# Designing an antibody Fv against KhpA

An arginine projects from a helix of the bacterial RNA-binding protein KhpA, in a site that also includes a glycine-rich loop and strands bearing both hydrophobic and charged side chains.

Target sequence: MEKELVAYVAQALVDNPEAVEVAVIEGEKSTILELRVAPDDIGKVIGKHGRIAKSLRTILSAASTKSGKRVVLEILD

Starting Fv: VH: QVQLVQSGAEVKKPGASVKVSCKASGYNFRLGPHHWVRQAPGQGLEWMGYINLLFDEIKYNEKFKGKATMTSDTSASTAYMELSSLRSDDTAVYYCARGSLAFPYRLAYWGQGTTVTVSS VL: DIVMTQSPSTLSASVGDRVTITCKASQSIGFDVAWYQQKPGKAPKLLISDADILQSGVPSRFSGSGSGTEFTLTISSLQPDDFATYFCQQAYDDPVTFGQGTKLEIK

Folding the sequences together gives this model.
């Protein structure tokens, strides 16, 4: 669910939605979502002052409360 | 692998200036903000500011405006910090550090530090 | 500016002890806290991000907890390599601010 949320939002923000990839790395206490986008789209998912990435992180934290595992967003270059 | 290699130690007299370099490798230099952090002898860490090339942004801690000037050379993958009108209380170790893309203030990678000593 | 108040300033402990270092933020910062270890003459090393996410290569005896305004770093069984200075840092907003540090010394 969180993976699909990140992918949906990223695809809506970028110029090349076909390049959007989200990988899931499961840990004991946390799940890491690794977002990749086209290089020219990196700024579009981060936002000035990191505002977009920060908002995504807040939403993912709220959505993951039931599992007891935190979901952490990473954006890869 | 990500590496930040800083220029060597400097000894300066009051009133002089110094320019510290931080050569980056192992990542796209335009991505992730480049931070400068100082540590006076026996003291804690103080954030001086960053350059975020992705958004053509330079942000200074108000405390260091007029003292520090941050620049970069993307062709050399090198960040610079110049300190002007040096005083003895500018004596410190100066670190460069790289923020991550999603968390620009998370300082995962640090240079080895450059000691600047200001003495008469 | 967000003020990070760290306690204690100095902590004396023995190998095998459990130690806890606390950090209080002057406003709610969610989970946006990082913890760093610094040994004399070396750059800080990131141990924990996002209040409780252990960084790669960091021993599992290190853990973090907290949210909002209060955060802790815990070392469950102190080893000789752990004697160092520890800093908390808010990663929420500029200007970036650090706690004043906790020097962990051999008793």
């Amino acid at each position: 669910m969180e993976k699909e949320l990140v992918a949906y939002v990223a695809q809506a923000l970028v110029d090349n939605p076909e390049a959007v990839e989200v990988a899931v790395i499961e840990g004991e206490k946390s799940t890491i979502l690794e977002l990749r986008v086209a290089p020219d789209d990196i700024g579009k998912v981060i936002g000035k002052h990191g505002r977009i990435a920060k908002s995504l992180r807040t939403i993912l934290s709220a959505a993951s409360t039931k599992s007891g595992k935190r979901v952490v967003l990473e954006i890869l270059d | 692998q990500v590496q930040l290699v800083q220029s060597g130690a400097e000894v300066k007299k009051p009133g002089a200036s110094v320019k510290v370099s931080c050569k980056a490798s192992g990542y796209n230099f335009r991505l992730g903000p480049h931070h400068w952090v100082r540590q006076a002898p026996g003291q804690g860490l103080e954030w001086m500011g960053y350059i975020n090339l992705l958004f053509d942004e330079i942000k200074y801690n108000e405390k260091f405006k007029g003292k520090a000037t941050m620049t970069s050379d993307t062709s050399a993958s090198t960040a610079y910090m110049e300190l002007s009108s040096l005083r003895s209380d500018d004596t410190a170790v100066y670190y460069c550090a790289r923020g991550s893309l999603a968390f620009p203030y998370r300082l995962a990678y640090w240079g080895q530090g450059t000691t600047v000593t200001v003495s008469s | 500016d967000i003020v990070m108040t760290q306690s204690p300033s100095t902590l004396s402990a023995s190998v095998g002890d459990r130690v806890t270092i606390t950090c209080k933020a002057s406003q709610s910062i969610g989970f946006d806290v990082a913890w760093y270890q610094q040994k004399p003459g070396k750059a800080p090393k990131l141990l924990i991000s996002d209040a409780d996410i252990l960084q790669s290569g960091v021993p599992s005896r290190f853990s973090g907890s907290g949210s909002g305004t209060e955060f802790t770093l815990t070392i469950s069984s102190l080893q000789p390599d752990d004697f160092a200075t520890y800093f908390c840092q808010q990663a929420y907003d500029d200007p970036v601010t650090f706690g004043q540090g906790t020097k962990l010394e051999i008793k």

All structures and binding outcomes here come from computation, not measurement. Binder residues are marked VH or VL and numbered sequentially along each chain; unmarked residues are the target's. Each step modifies the best design so far, called the parent.

Step 1. VH Phe55 in CDR-H2 rests against Gly43, Ile46, Gly47 and Lys48. Does threonine in its place give KhpA a stronger partner? No, an equivalent one is predicted, and the parent stays. Threonine only grazes this region while VH Leu54 picks up Ile46, suggesting that the ring is dispensable.

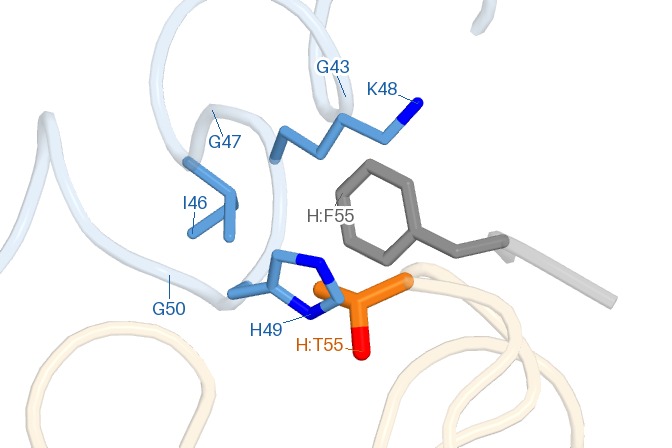
Threonine in place of VH Phe55 near Ile46 and Gly47, with the old side chain gray, the new one orange and target residues blue. Here and below, any dashes link polar atoms that lie close in one sampled model; a bond that most other predictions lack is treated as absent in the text.

Step 2. VL Asp32 brushes Lys54, and VL Asp50 makes a backbone hydrogen bond with Arg70. Would tryptophan in place of VL Asp32, with tyrosine in place of VL Asp50, compromise the hold? Yes, a weaker hold is predicted. No reliable pose emerges; added bulk or lost negative charge could be responsible, and neither substitution can be singled out.

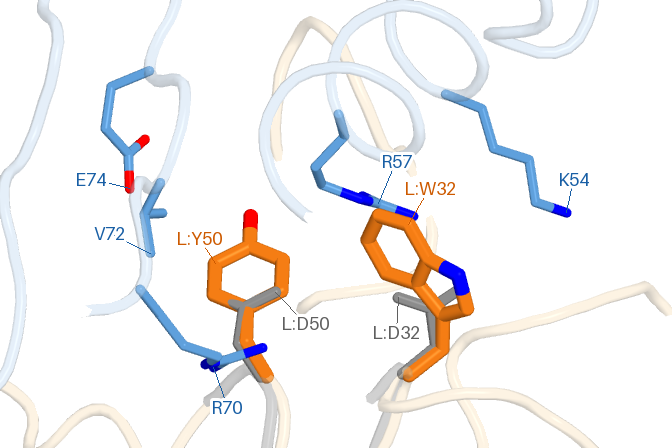
Tryptophan in place of VL Asp32 and tyrosine in place of VL Asp50, overlaid on the parent's pose near Lys54, Arg57 and Arg70.

Step 3. VH Ala102 in CDR-H3 lies against strand residues Glu74 and Ile75. Is leucine in its place better, worse or the same for binding? Far worse, by prediction. The complex has no dependable pose, perhaps because leucine cannot fit so close to the strand.

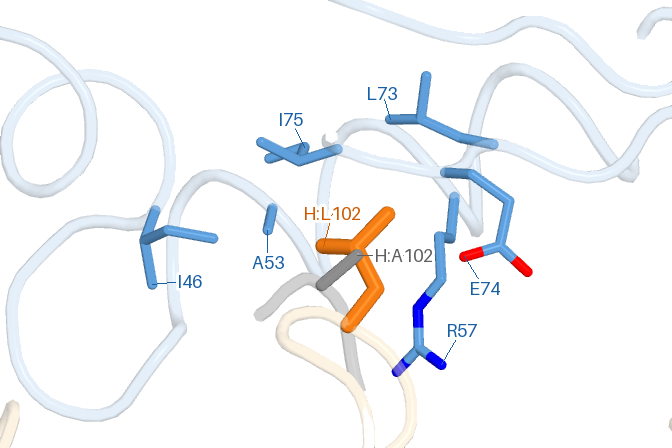
Leucine in place of VH Ala102, near Arg57, Glu74 and Ile75.

Step 4. VL Phe31 in CDR-L1 leans on Arg70. Does aspartate in its place enhance affinity? No, computed affinity is diminished, and the pose is uncertain. Although aspartate could pair with arginine, a broad ring may suit this spot better.

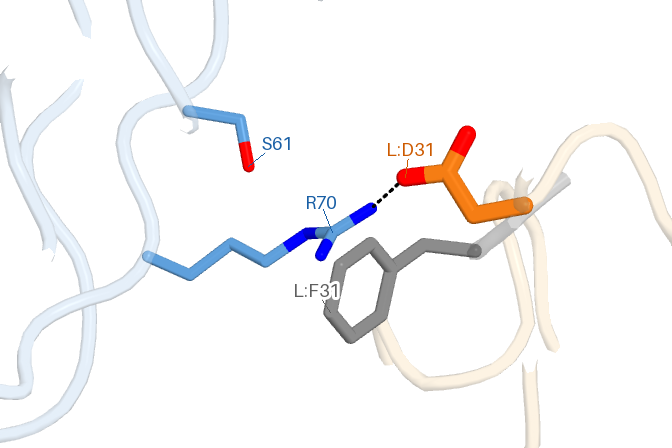
Aspartate in place of VL Phe31, near Ser61 and Arg70.

Step 5. VH Leu31 in CDR-H1 touches Ile42 and Asp77. Does histidine in its place raise binding? It does in the prediction, and this variant becomes the parent. Histidine hydrogen-bonds to Asp77, plausibly serving the carboxylate better than a hydrocarbon can. Elsewhere, VL Asp50 gains a salt bridge with Arg57, though the like-charged VH Arg106 also nears that arginine.

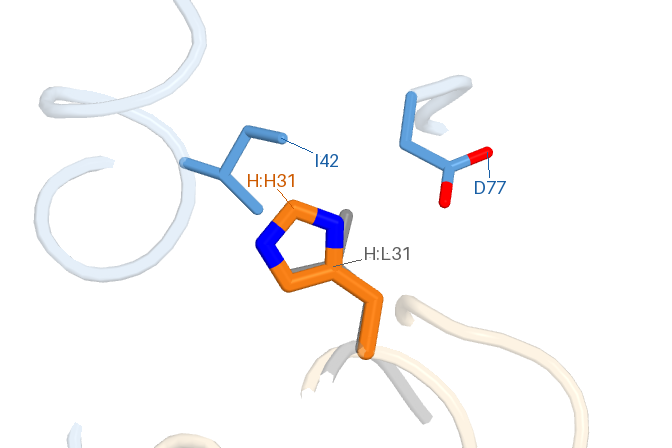
Histidine in place of VH Leu31, near Ile42 and Asp77.

Step 6. VL Asp32 now forms a salt bridge with Arg57, the helix arginine. Does threonine in its place make the Fv a stronger partner? No, a weaker one is expected. Its contacts cannot be placed with confidence, but losing the charge pair is a likely cause.

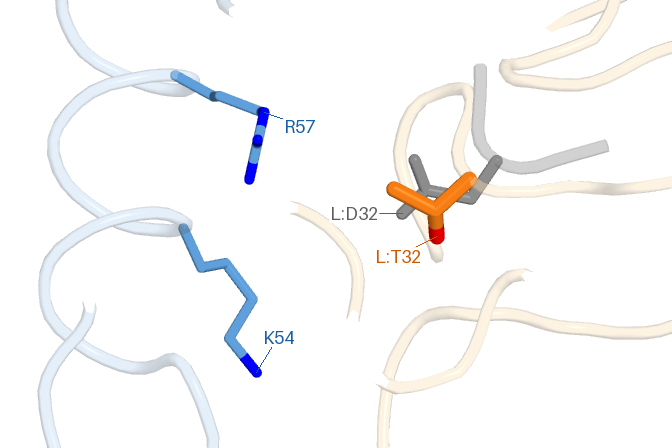
Threonine in place of VL Asp32, near Lys54 and Arg57.

Step 7. Would aspartate in place of VH His31, which hydrogen-bonds to Asp77, loosen the hold? Yes, the predicted hold is far weaker. No trustworthy pose results, and repulsion between the two carboxylates is a reasonable explanation.

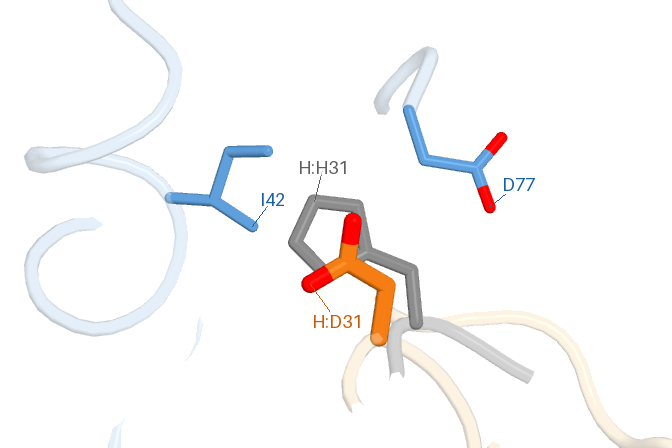
Aspartate in place of VH His31, near Ile42 and Asp77.

Step 8. VH Ala102 sits against Ile75. Is serine in its place better, worse or the same? Predicted binding is about the same, so alanine stays. Serine hydrogen-bonds to Arg57 and the Ile75 backbone, but VL Asp32 loses its salt bridge. A small residue seems to fit where leucine does not, with gains and losses perhaps cancelling.

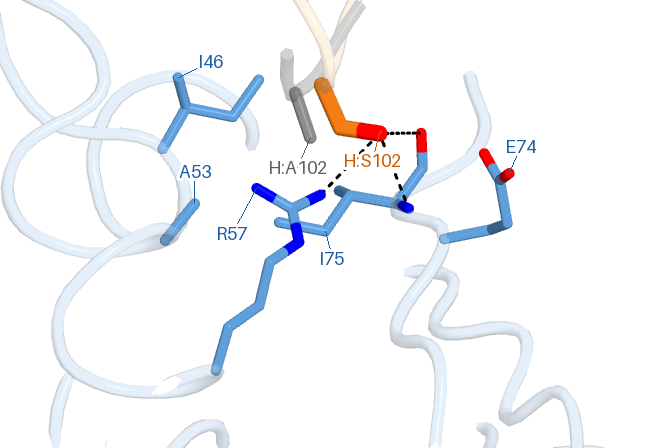
Serine in place of VH Ala102, near Arg57 and Ile75.

Step 9. VH Leu101 nestles among Ile42, Ile46, Ile75, Leu76 and Asp77. Does isoleucine in its place enhance affinity over the parent? No, modelled affinity is diminished. Isoleucine keeps Ile42, Ile46 and Asp77 but loses Ile75 and Leu76, so branching nearer the backbone may fit this hydrophobic patch less well.

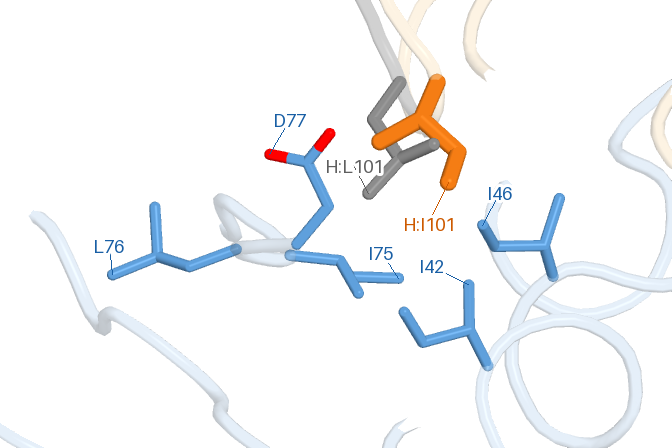
Isoleucine in place of VH Leu101, near Ile42, Ile46, Ile75 and Leu76.

Step 10. VH Phe55 still covers Gly43, Ile46, Gly47 and Lys48. Does aspartate in its place raise binding? It doesn't; predicted binding is about flat, and phenylalanine stays. Aspartate merely skims His49, while VH Leu54 again reaches Ile46 and may compensate.

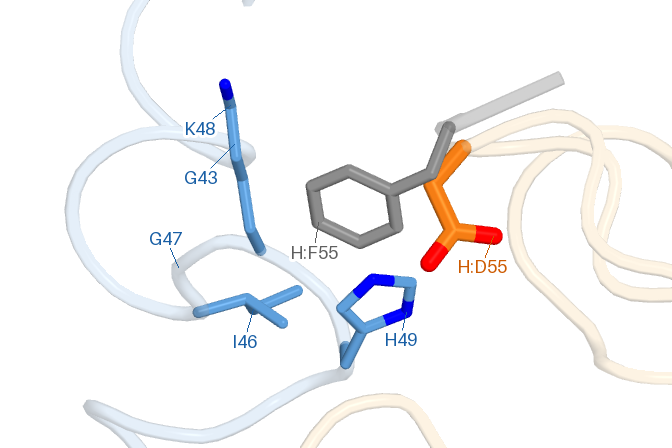
Aspartate in place of VH Phe55, near Gly47, Lys48 and His49.

Step 11. VH Asn28 in CDR-H1 has only glancing contact with Asp77. Does glycine in its place give KhpA a stronger partner? No, a far weaker one is predicted, with no settled pose. So slight a contact does not explain this; glycine may make the binder's loop too flexible.

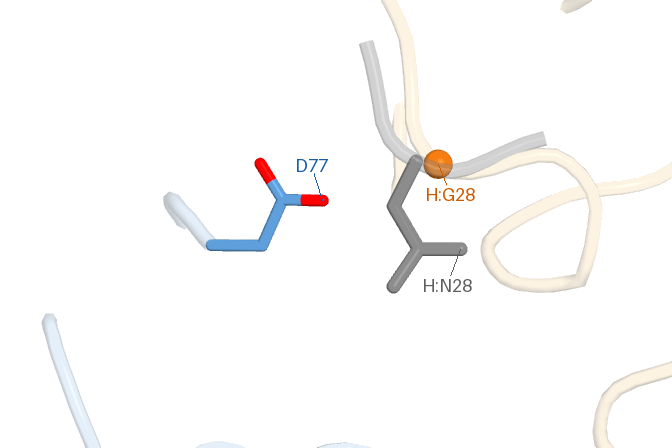
Glycine in place of VH Asn28, near Asp77.

Step 12. Would tryptophan in place of VH Leu101, in the patch around Ile42, Ile46 and Ile75, compromise the hold? Yes, severely, according to the prediction. No reliable pose is found, and the indole is probably too large for the space.

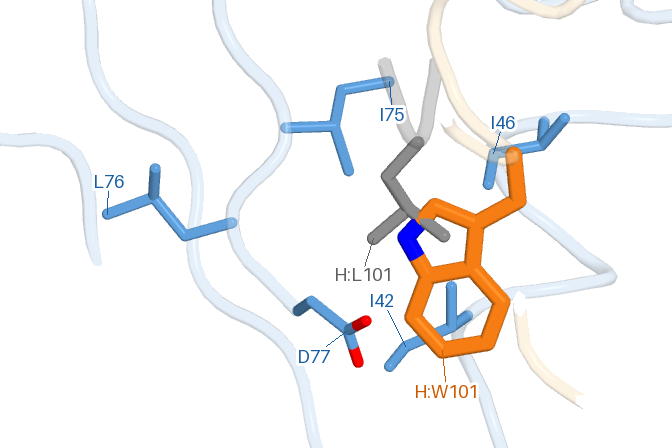
Tryptophan in place of VH Leu101, near Ile42, Ile46 and Ile75.

Step 13. VH Pro104 in CDR-H3 has no lasting contact with the target. Is isoleucine in its place better, worse or the same? Predicted binding is better, and this becomes the parent. Isoleucine meets loop residues His49 and Gly50, while VH Ala102 gains a backbone hydrogen bond with Arg57. Both the added surface and release from proline's rigid ring may help.

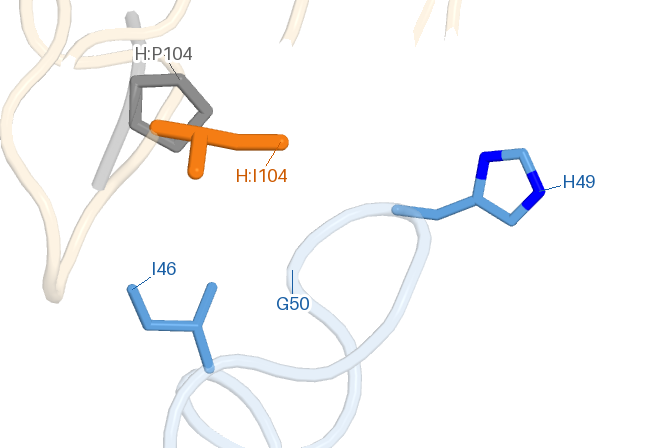
Isoleucine in place of VH Pro104, near His49 and Gly50.

Step 14. VH Phe103 lies against Arg57, and VL Asp52 forms a salt bridge with Arg70. Does asparagine in place of VH Phe103, with serine in place of VL Asp52, enhance affinity? Yes, computed affinity is greatly enhanced, and both carry forward. Asparagine still contacts Arg57, serine hydrogen-bonds to Arg70, and VH His31 and VL Asp50 gain packing against Ile42 and Val72, respectively. Smaller side chains may let the Fv seat more closely, but neither substitution can take the credit alone.

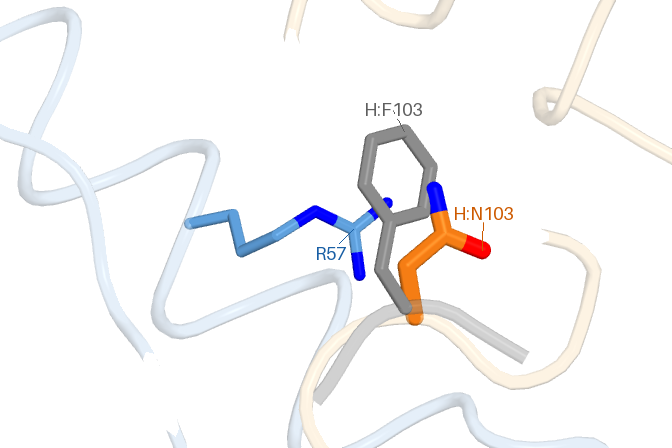
Asparagine in place of VH Phe103, beside Arg57.

Step 15. VL Ala51 in CDR-L2 makes no consistent target contact. Does glutamine in its place raise binding? It doesn't; modelled binding is roughly level, and the parent stays. Glutamine hydrogen-bonds to Arg70 as VL Ser52 lets go, apparently trading one bond for another.

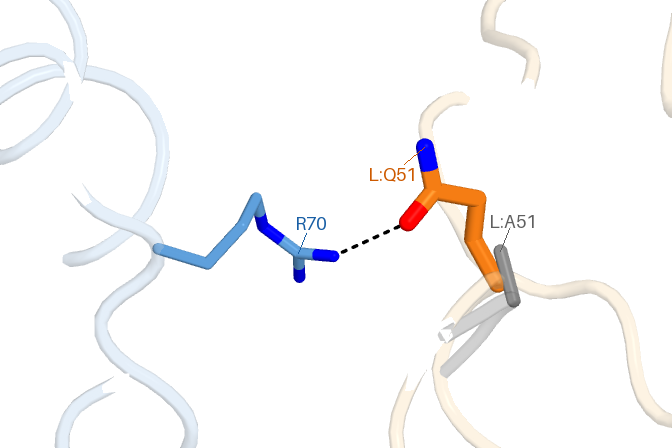
Glutamine in place of VL Ala51, beside Arg70.

Step 16. VH Ala108 has no persistent target contact, while VL Ile53 touches Val72. Does aspartate in place of VH Ala108, with valine in place of VL Ile53, make a stronger partner? No, an equivalent one is predicted, and neither is kept. Valine still reaches Val72 and aspartate finds no steady target partner, which may explain the tie, although VH Arg98 loses a salt bridge with Asp77.

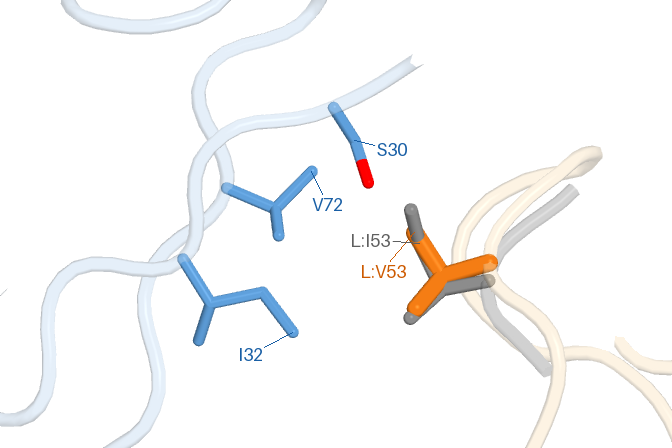
Valine in place of VL Ile53, near Ser30, Ile32 and Val72.

Step 17. VH Phe55 rests on Gly43, Gly47 and Lys48, and VL Asp32 pairs with Arg57. Would leucine in place of VH Phe55, with glycine in place of VL Asp32, compromise the hold? Yes, it is expected to weaken. Leucine touches Gly43, Ile46 and Gly47, but glycine gives up the salt bridge. Earlier steps make that loss the likelier cause, though this pair does not isolate it.

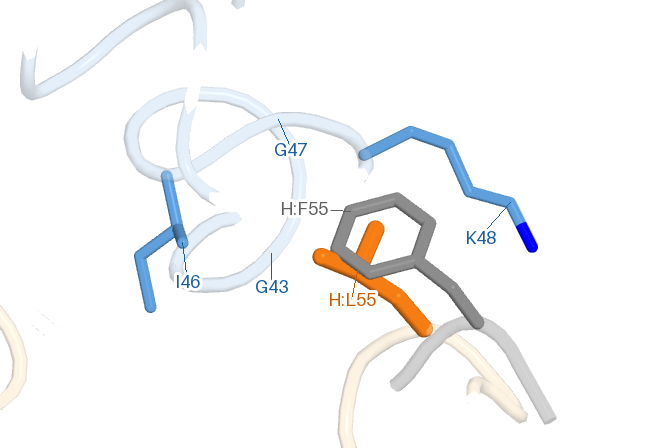
Leucine in place of VH Phe55, near Gly43, Ile46 and Gly47.

The best design comes from step 14 and carries VH His31, VH Asn103, VH Ile104 and VL Ser52. It is predicted to bind far better than the start, with a confidently modelled interface.

Final Fv: VH: QVQLVQSGAEVKKPGASVKVSCKASGYNFRHGPHHWVRQAPGQGLEWMGYINLLFDEIKYNEKFKGKATMTSDTSASTAYMELSSLRSDDTAVYYCARGSLANIYRLAYWGQGTTVTVSS VL: DIVMTQSPSTLSASVGDRVTITCKASQSIGFDVAWYQQKPGKAPKLLISDASILQSGVPSRFSGSGSGTEFTLTISSLQPDDFATYFCQQAYDDPVTFGQGTKLEIK

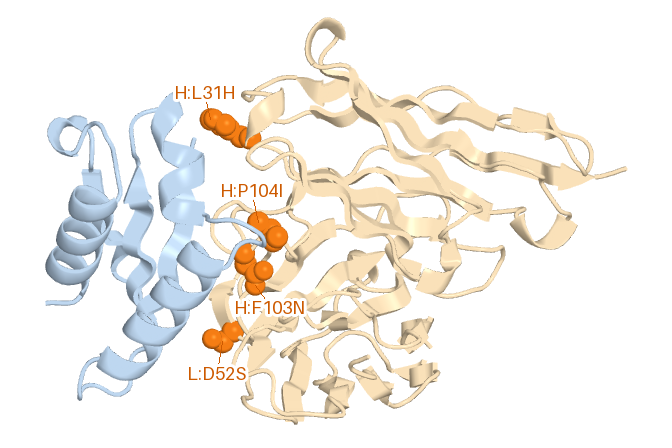
The final complex, with the target pale blue, the binder pale orange and side chains that differ from the start as orange spheres.

The predictions favor a CDR-H3 fitted closely to KhpA: leucine at VH 101 against Ile46 and Ile75, a small residue at VH 102, and isoleucine at VH 104 against His49 and Gly50. Around it, they favor histidine at VH 31 to bond with Asp77, aspartate at VL 32 to pair with Arg57, and phenylalanine at VL 31 against Arg70. Asparagine at VH 103 and serine at VL 52 are favored as a pair, while VH 55 tolerates quite different side chains.

They disfavor extra bulk at VH 101 or VH 102, branching near the backbone at VH 101, aspartate at VH 31 or VL 31, loss of the charge at VL 32, and glycine at VH 28.